Researcher: The target is a NIPSNAP protein, with this sequence: MQDRLRRWGLTAATLTAAALFTIPTSATERATMIEQLRIYEIFESNKDAFHARFRDHAARIMKTYGFDIAAMWEAKTKDRTEFVYVLRWPDEATMRESWARFMQDAEWSRIKDSSAAEHGRMVGAIEERVMQRTSYSP

The starting binder is a nanobody, numbered sequentially along its chain: QVQLVESGGGLVQAGGSLRLSCVVSGSISSIYSMGWYRQAPGKQRELVAAITSAGVTNYVDSVKGRFTISKDNAKKTVYLQMNSLKPEDTADYFCNLDDKINPRGDVWGQGTQVTVSS

A model of the two together, with the target as the first chain:
């Protein structure tokens, strides 16, 4: 019996049901949205542990508090390595509330404590910009 | 609101010792780590030593075996004991903390100058 035909038929049947995704329709809603740039100093000696913690734990837990991570980068400047990410928020009040709840999360607190006990300090200086998208931005 | 005040900098001859102190004012029960950074003229600020709430320490390689970071929770003070000082240790030294509950980041002191003459 050919399993290829069964997979093919199921894939074709589901295509039409997925067409109902809506695009954000309000220019006012987009005009009130903000973005939050976060720049962490990280260290070459333990950055693999930092990335593992963020990838496997922080990002997942953030999502449960309504964080919307647009992108994440590693960057190098003159004398340091950085982890850079952008968050999207509907407004600043939501941003502040979600951050407060995330920072008090018990699982995240335990993970930070255990990783610090094993690897030492993994995040140095932090820079932040709370930004409003320009009208001509894509 | 948390403030950091450094002290203990000065002029010292090569081979000498200094002890830097960083006094923390305000509520600090939520700190993950304290650190000392330094900035030499024309260079970027670099981490020198850090200590976590659990007492785990990190050092930049150039100071290992010569510098010791420690803390006294009762005095809300972090120390940097600097031994066998070298001219290349000349810099402004800054205390820094990572606030456990403040997502906007870290707190910096105003710095203390260390000058090591040959």
């Amino acid at each position: 019996m050919q399993d290829r035909l069964r997979r093919w038929g199921l894939t074709a049947a589901t295509l039409t049901a997925a067409a109902l995704f809506t695009i954000p329709t309000s220019a006012t809603e987009r005009a009130t949205m903000i973005e939050q740039l976060r720049i962490y100093e990280i260290f070459e000696s333990n950055k693999d542990a930092f990335h593992a913690r963020f990838r496997d734990h922080a990002a997942r837990i953030m999502k449960t508090y309504g964080f919307d991570i647009a992108a994440m980068w590693e960057a190098k400047t003159k004398d340091r390595t950085e982890f850079v990410y952008v968050l999207r928020w509907p407004d600043e009040a939501t941003m502040r509330e979600s951050w407060a709840r995330f920072m008090q999360d018990a699982e995240w607190s335990r993970i930070k404590d255990s990783s610090a006990a094993e690897h030492g300090r993994m995040v140095g200086a932090i820079e932040e910009r709370v930004m409003q998208r320009t009208s001509y931005s894509p | 609101q948390v403030q950091l005040v450094e002290s203990g900098g000065g002029l010292v001859q090569a081979g000498g010792s200094l002890r830097l102190s960083c006094v923390v004012s305000g509520s600090i029960s939520s700190i993950y780590s304290m650190g000392w950074y330094r900035q030499a003229p024309g260079k970027q600020r670099e981490l020198v030593a850090a200590i976590t709430s659990a007492g785990v320490t990190n050092y930049v390689d150039s100071v290992k075996g010569r510098f010791t970071i420690s803390k006294d929770n009762a005095k809300k003070t972090v120390y940097l004991q600097m031994n066998s000082l070298k001219p290349e240790d000349t810099a402004d030294y800054f205390c820094n903390l990572d606030d456990k509950i403040n997502p906007r980041g870290d707190v910096w002191g105003q710095g203390t100058q260390v000058t090591v003459s040959s």

Modeller: All the structures and binding effects here are computed predictions, not laboratory measurements.

Researcher: What happens with Y32F in the binder's CDR1 and K100N in CDR3?

Modeller: The pair is predicted to impair binding severely. Y32 lies against target K112 and hydrogen-bonds to it, while K100 only grazes the target. Phenylalanine lacks the bonding hydroxyl, but the mutant cannot be placed reliably, so neither mutation can be singled out. The starting design remains the baseline.

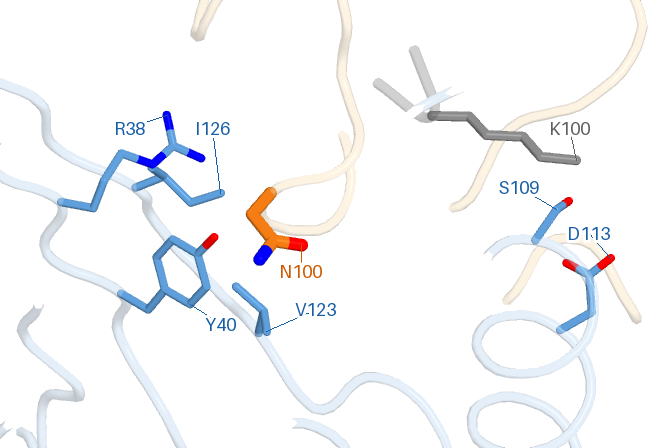
K100N overlaid on the baseline pose near target D113 and V123, with the old side chain gray, the new one orange and target residues blue. The close-ups each come from a single predicted structure, whose polar contacts are dashed; the text follows the consensus of the predictions, so the two can differ.

Researcher: And V56R in CDR2 with N96S in CDR3?

Modeller: This mutant is expected to be a far weaker binder, with no dependable arrangement on the target. V56 rests on target A117 and G120, and N96 hydrogen-bonds to target R121. Arginine could crowd the first spot, or serine fall short at the second.

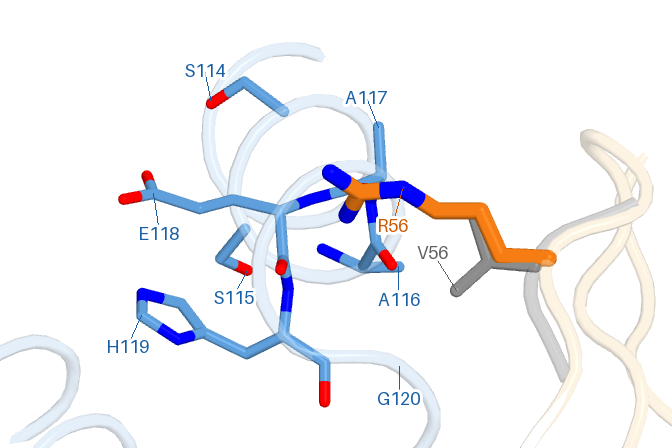
V56R overlaid on the baseline pose beside target A117 and G120.

Researcher: What about N96L alone?

Modeller: It is predicted to diminish binding sharply, leaving the complex uncertain. Leucine is close to asparagine in size but cannot accept a hydrogen bond from target R121, which suggests that this bond matters.

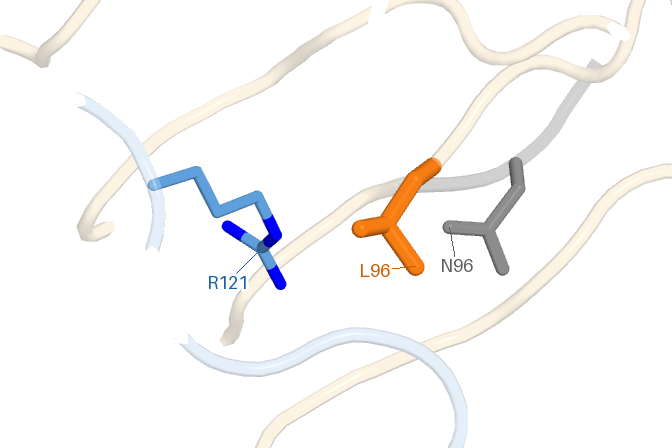
N96L beside target R121.

Researcher: How do Y32W and G35D, both in CDR1, fare?

Modeller: Together they are predicted to impair binding greatly, and no credible complex emerges. Tryptophan replaces the tyrosine at target K112 with a larger ring. G35 barely reaches target R121, and although aspartate could in principle pair with that arginine, there may be no room for it.

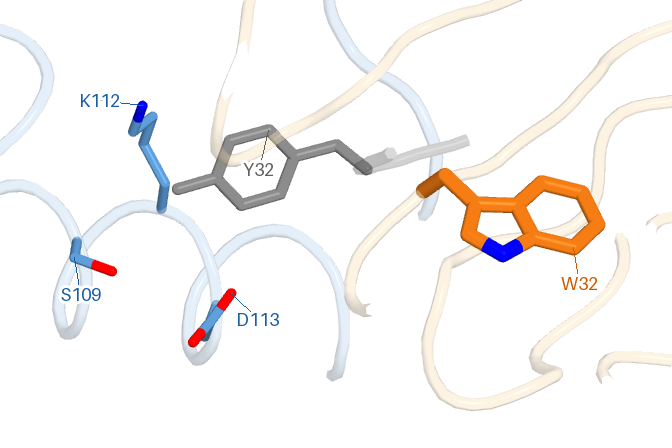
Y32W overlaid on the baseline pose near target K112 and D113.

Researcher: Does V56I with N96Q change things?

Modeller: Much weaker binding is expected, without a trustworthy pose. Each mutation adds just one carbon, at target A117 and G120 for isoleucine and at target R121 for glutamine. Since glutamine keeps the amide, exact fit may matter, though either mutation could be responsible.

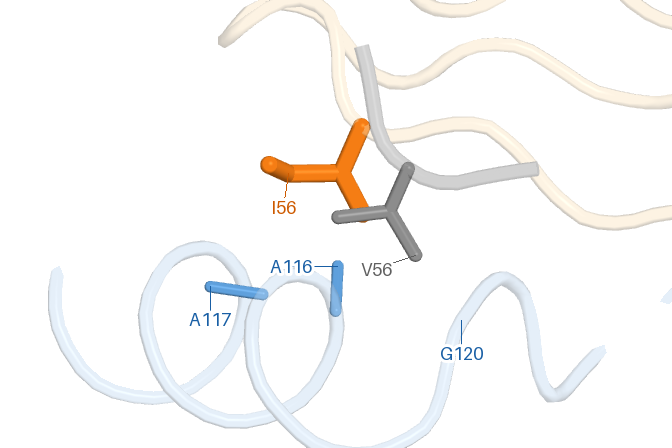
V56I beside target A116, A117 and G120.

Researcher: And N96H with R104N, both in CDR3?

Modeller: These are predicted to diminish binding heavily, and the binder's placement is unresolved. Histidine alters the hydrogen-bond partner of target R121, while asparagine cannot keep R104's salt bridge to target E128. Their effects cannot be separated.

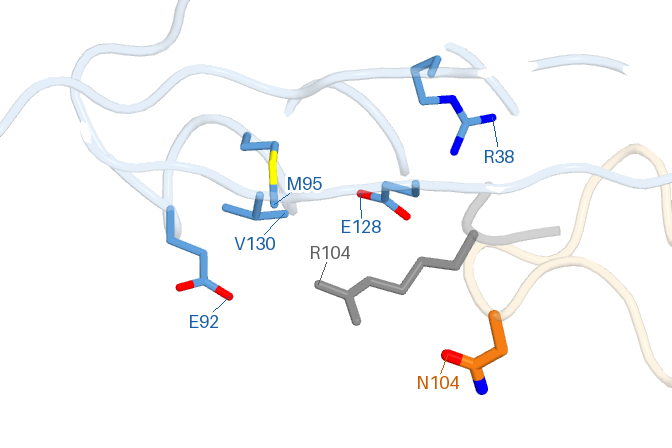
R104N overlaid on the baseline pose near target R38 and E128.

Researcher: What does Y32R do by itself?

Modeller: It is predicted to impair binding. Arginine packs against target K112 and A116 and forms a salt bridge with target D113. However, the hydrogen bond to K112 is gone and two positive charges now sit close together, which plausibly outweighs the gains.

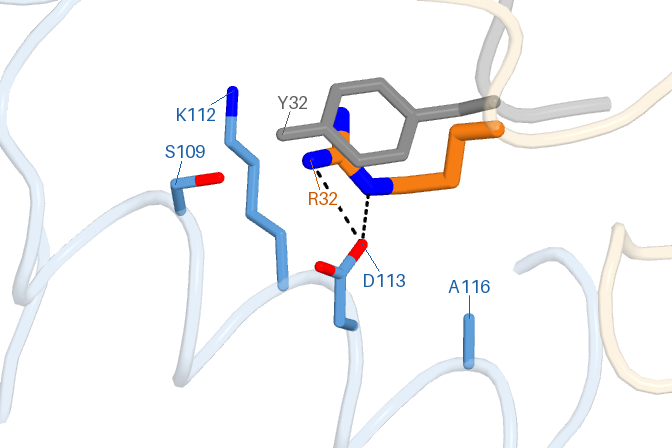
Y32R among target K112, D113 and A116.

Researcher: What about G105N in CDR3?

Modeller: That is predicted to boost binding. Glycine only brushes target I126, whereas asparagine packs against it and hydrogen-bonds to the backbone of target G124. A small polar side chain seems well suited to this strand's available backbone. The G105N mutant becomes the baseline.

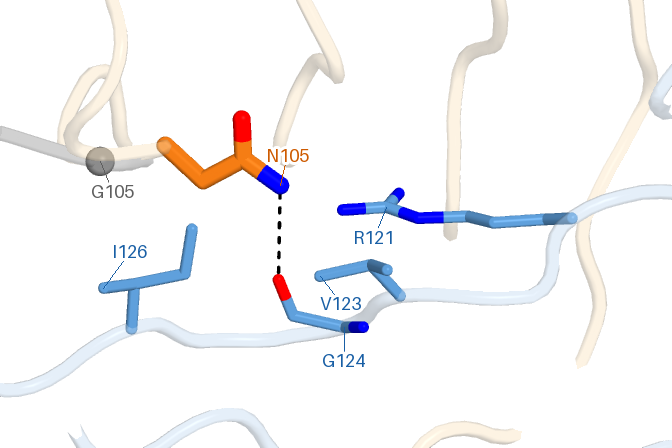
G105N beside target G124 and I126.

Researcher: And N105V on that baseline?

Modeller: It is expected to be a much weaker binder. Valine loses the bond to target G124 and scarcely meets target R38 and I126. Binder T52 gains packing on target R121, and binder D106 on target I126, but these apparently do not compensate. Asparagine stays.

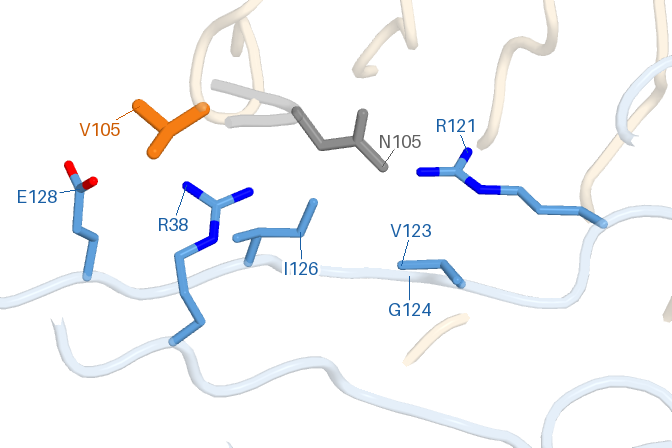
N105V near target R38, G124 and I126.

Researcher: How about A54K in CDR2 with D98S in CDR3?

Modeller: The combination is predicted to impair binding badly, with no reliable complex. A54 only skims target A117, and D98 target R121 and V123, so the contacts offer little explanation. Both mutations make the binder more positive, which might be unwelcome near R121.

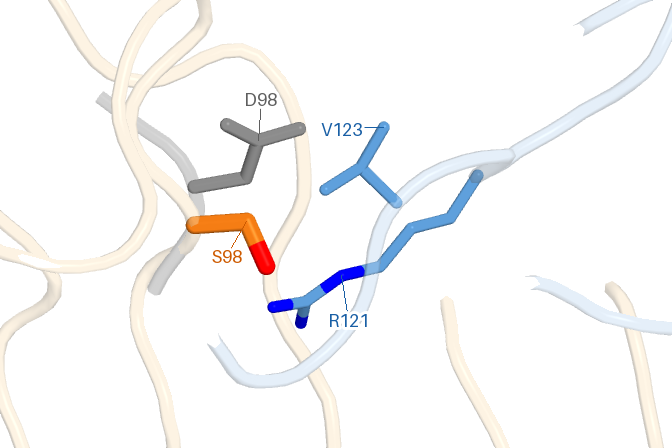
D98S overlaid on the baseline pose near target R121 and V123.

Researcher: And Y32W paired with N105I?

Modeller: This pair is predicted to diminish binding greatly, and its pose is uncertain. Tryptophan enlarges the ring resting on target K112. Isoleucine, like valine, has no side-chain group to bond with target G124, a plausible but unisolated cause.

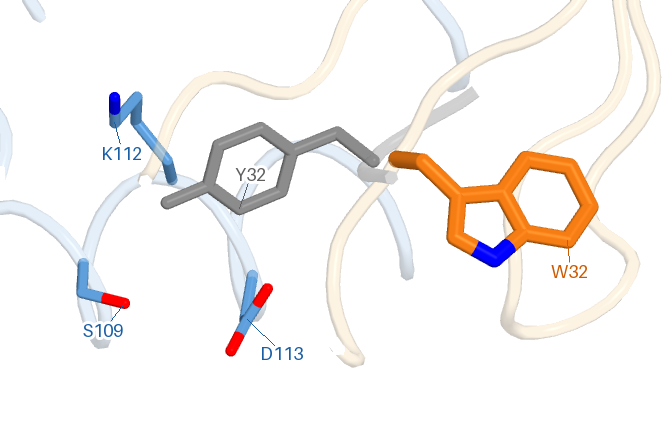
Y32W overlaid on the baseline pose beside target S109, K112 and D113.

Researcher: What happens with Y32F plus T52Y in CDR2?

Modeller: A far weaker binder is expected, with no convincing fit. In the baseline, Y32 packs on target K112, and T52 on target A116 and G120. A tyrosine may be too bulky at 52, though the lost hydroxyl at 32 could also contribute.

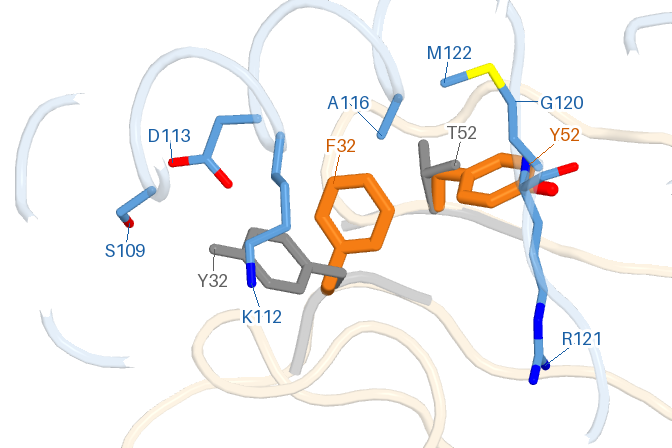
T52Y and Y32F overlaid on the baseline pose near target K112, A116, G120 and R121.

Researcher: And N96K alone?

Modeller: It is predicted to impair binding drastically, leaving no dependable pose. Lysine cannot accept the hydrogen bond from target R121 and would bring like charges together. Alongside N96L, this points to a need for asparagine's compact, neutral amide.

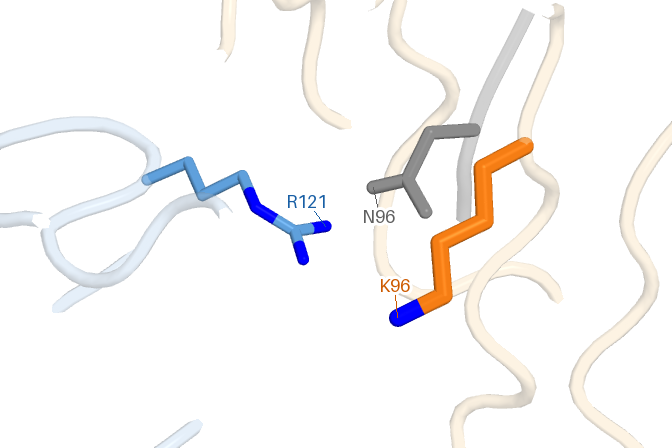
N96K beside target R121.

Researcher: What about A54P with R104Y?

Modeller: Together they are predicted to improve binding. Proline packs on target A116 and A117, where alanine made only glancing contact. Tyrosine gives up the salt bridge to target E128 but still packs there, and it removes a positive charge close to target R96. Binder T52 also gains a hydrogen bond to the backbone of target A116 and packing on target R121. Neither mutation can take sole credit, and both join G105N in the baseline.

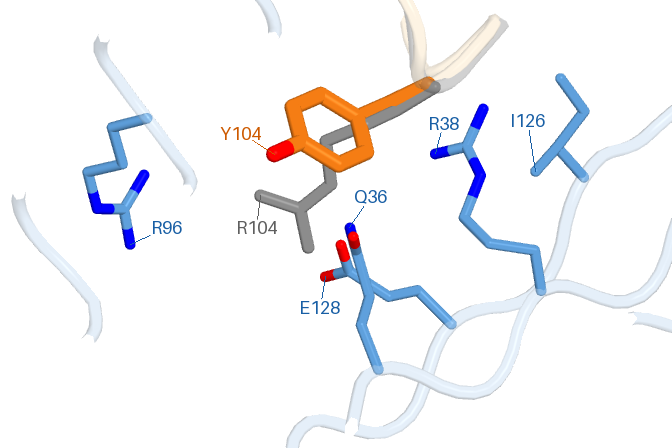
R104Y near target R38, R96 and E128.

Researcher: Then P54H?

Modeller: That mutant is expected to be a weaker binder. Histidine hydrogen-bonds to target D113 and packs on it and A117, but leaves target A116. Binder T52 loses its bond to the A116 backbone, and binder Y32 loses both its packing on A116 and a hydrogen bond to target R53. Proline may hold the neighbouring residues in a better position, so it stays.

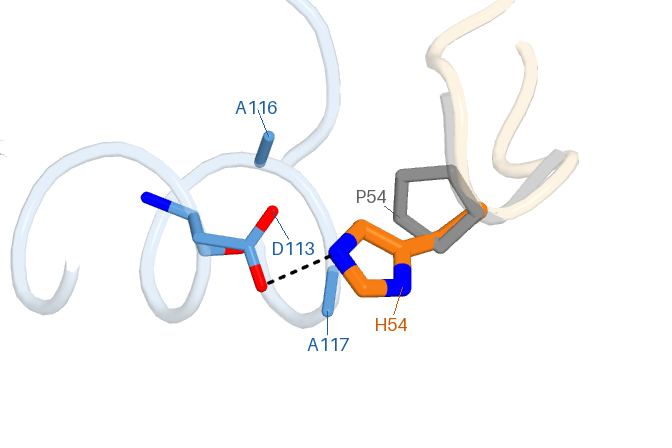
P54H beside target D113, A116 and A117.

Researcher: How do Y32K and S33R in CDR1 fare?

Modeller: They are predicted to diminish binding severely, with no credible placement. Y32 bonds to target R53 and packs on target K112 and A116, while S33 bonds to and packs on target R121. Two added positive charges would probably be repelled by this basic surface.

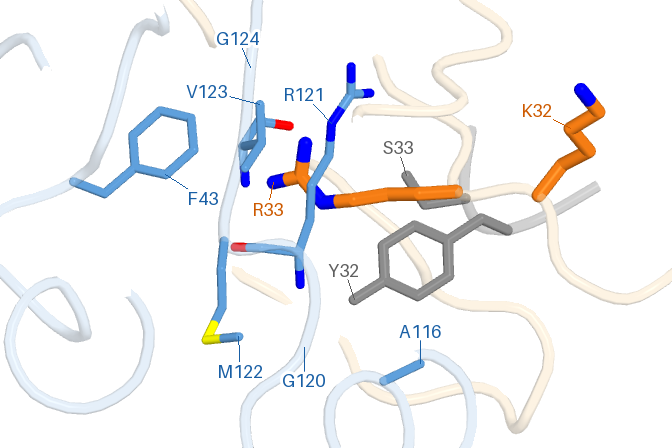
Y32K and S33R overlaid on the baseline pose near target A116, G120 and R121.

Researcher: And P103R with Y104V in CDR3?

Modeller: Binding is expected to be much weaker, and the complex is unresolved. P103 nestles against target W99 and M103, with its backbone bonded to target R38. Arginine would put a flexible, charged chain on that hydrophobic patch, and valine may not reach target E128 as tyrosine does.

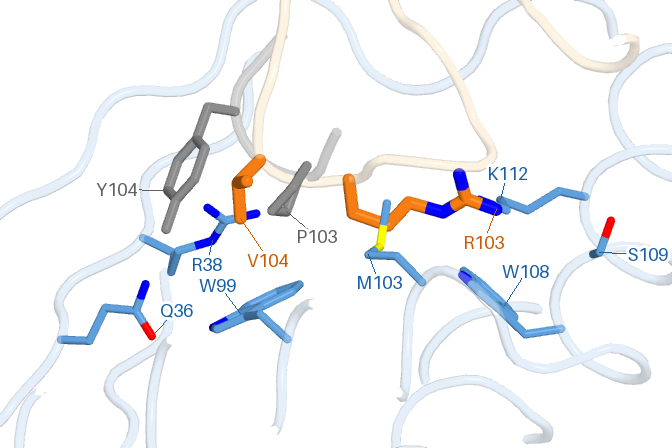
P103R and Y104V overlaid on the baseline pose near target R38, W99 and M103.

Researcher: What about Y32W with P103R?

Modeller: This too is predicted to impair binding greatly, without a reliable pose. Tryptophan lacks the hydroxyl for bonding to target R53, and arginine again replaces the proline at target W99 and M103. Neither appears alone in any mutant, so the cause stays open.

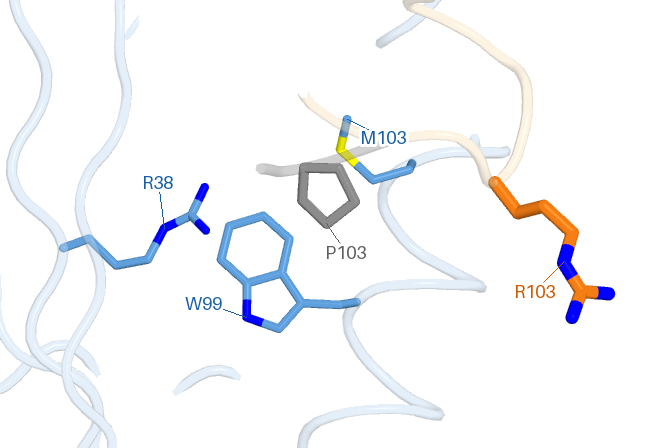
P103R beside target R38, W99 and M103.

Researcher: Which design comes out best overall?

Modeller: The one carrying A54P, R104Y and G105N. It is expected to be a far stronger binder than the start, and its interface is predicted with confidence.

Its sequence is: QVQLVESGGGLVQAGGSLRLSCVVSGSISSIYSMGWYRQAPGKQRELVAAITSPGVTNYVDSVKGRFTISKDNAKKTVYLQMNSLKPEDTADYFCNLDDKINPYNDVWGQGTQVTVSS

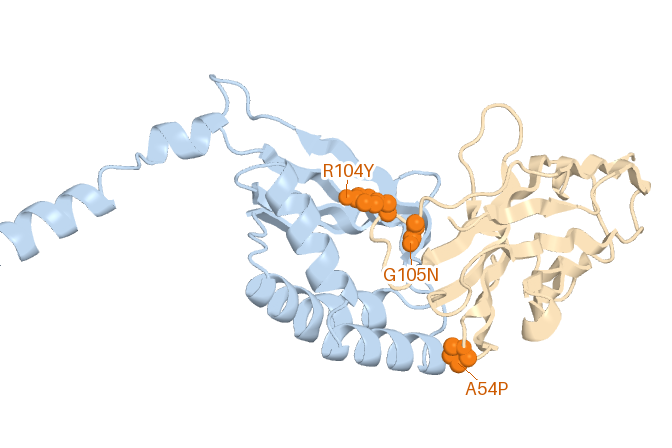
The final complex, with the target pale blue, the binder pale orange and the side chains at 54, 104 and 105 as orange spheres.

Researcher: So what does this target want from a binder?

Modeller: The predictions favor small, neutral hydrogen-bonding side chains around target R121, namely binder S33, N58 and especially N96. They also favor asparagine at 105, where it reaches the backbone of target G124.

Along target A116, A117 and G120, they favor the compact binder residues T52, P54 and V56. Binder Y32 offers a ring to target K112 and a hydroxyl to target R53, while binder P103 covers target W99 and M103. Tyrosine at 104 suits target E128, at least alongside P54. Binder K100 pairs with target D113, and framework Y37 and L47 meet target E41 and F43, though these framework positions are untested.

The predictions argue against adding positive charge near target K112 or R121 and against hydrophobic replacements for binder N96 or N105. Extra bulk in CDR2 also looks unfavorable, although much of that evidence comes from paired mutations. A new salt bridge or hydrogen bond is not enough when it comes at the cost of the contacts already there.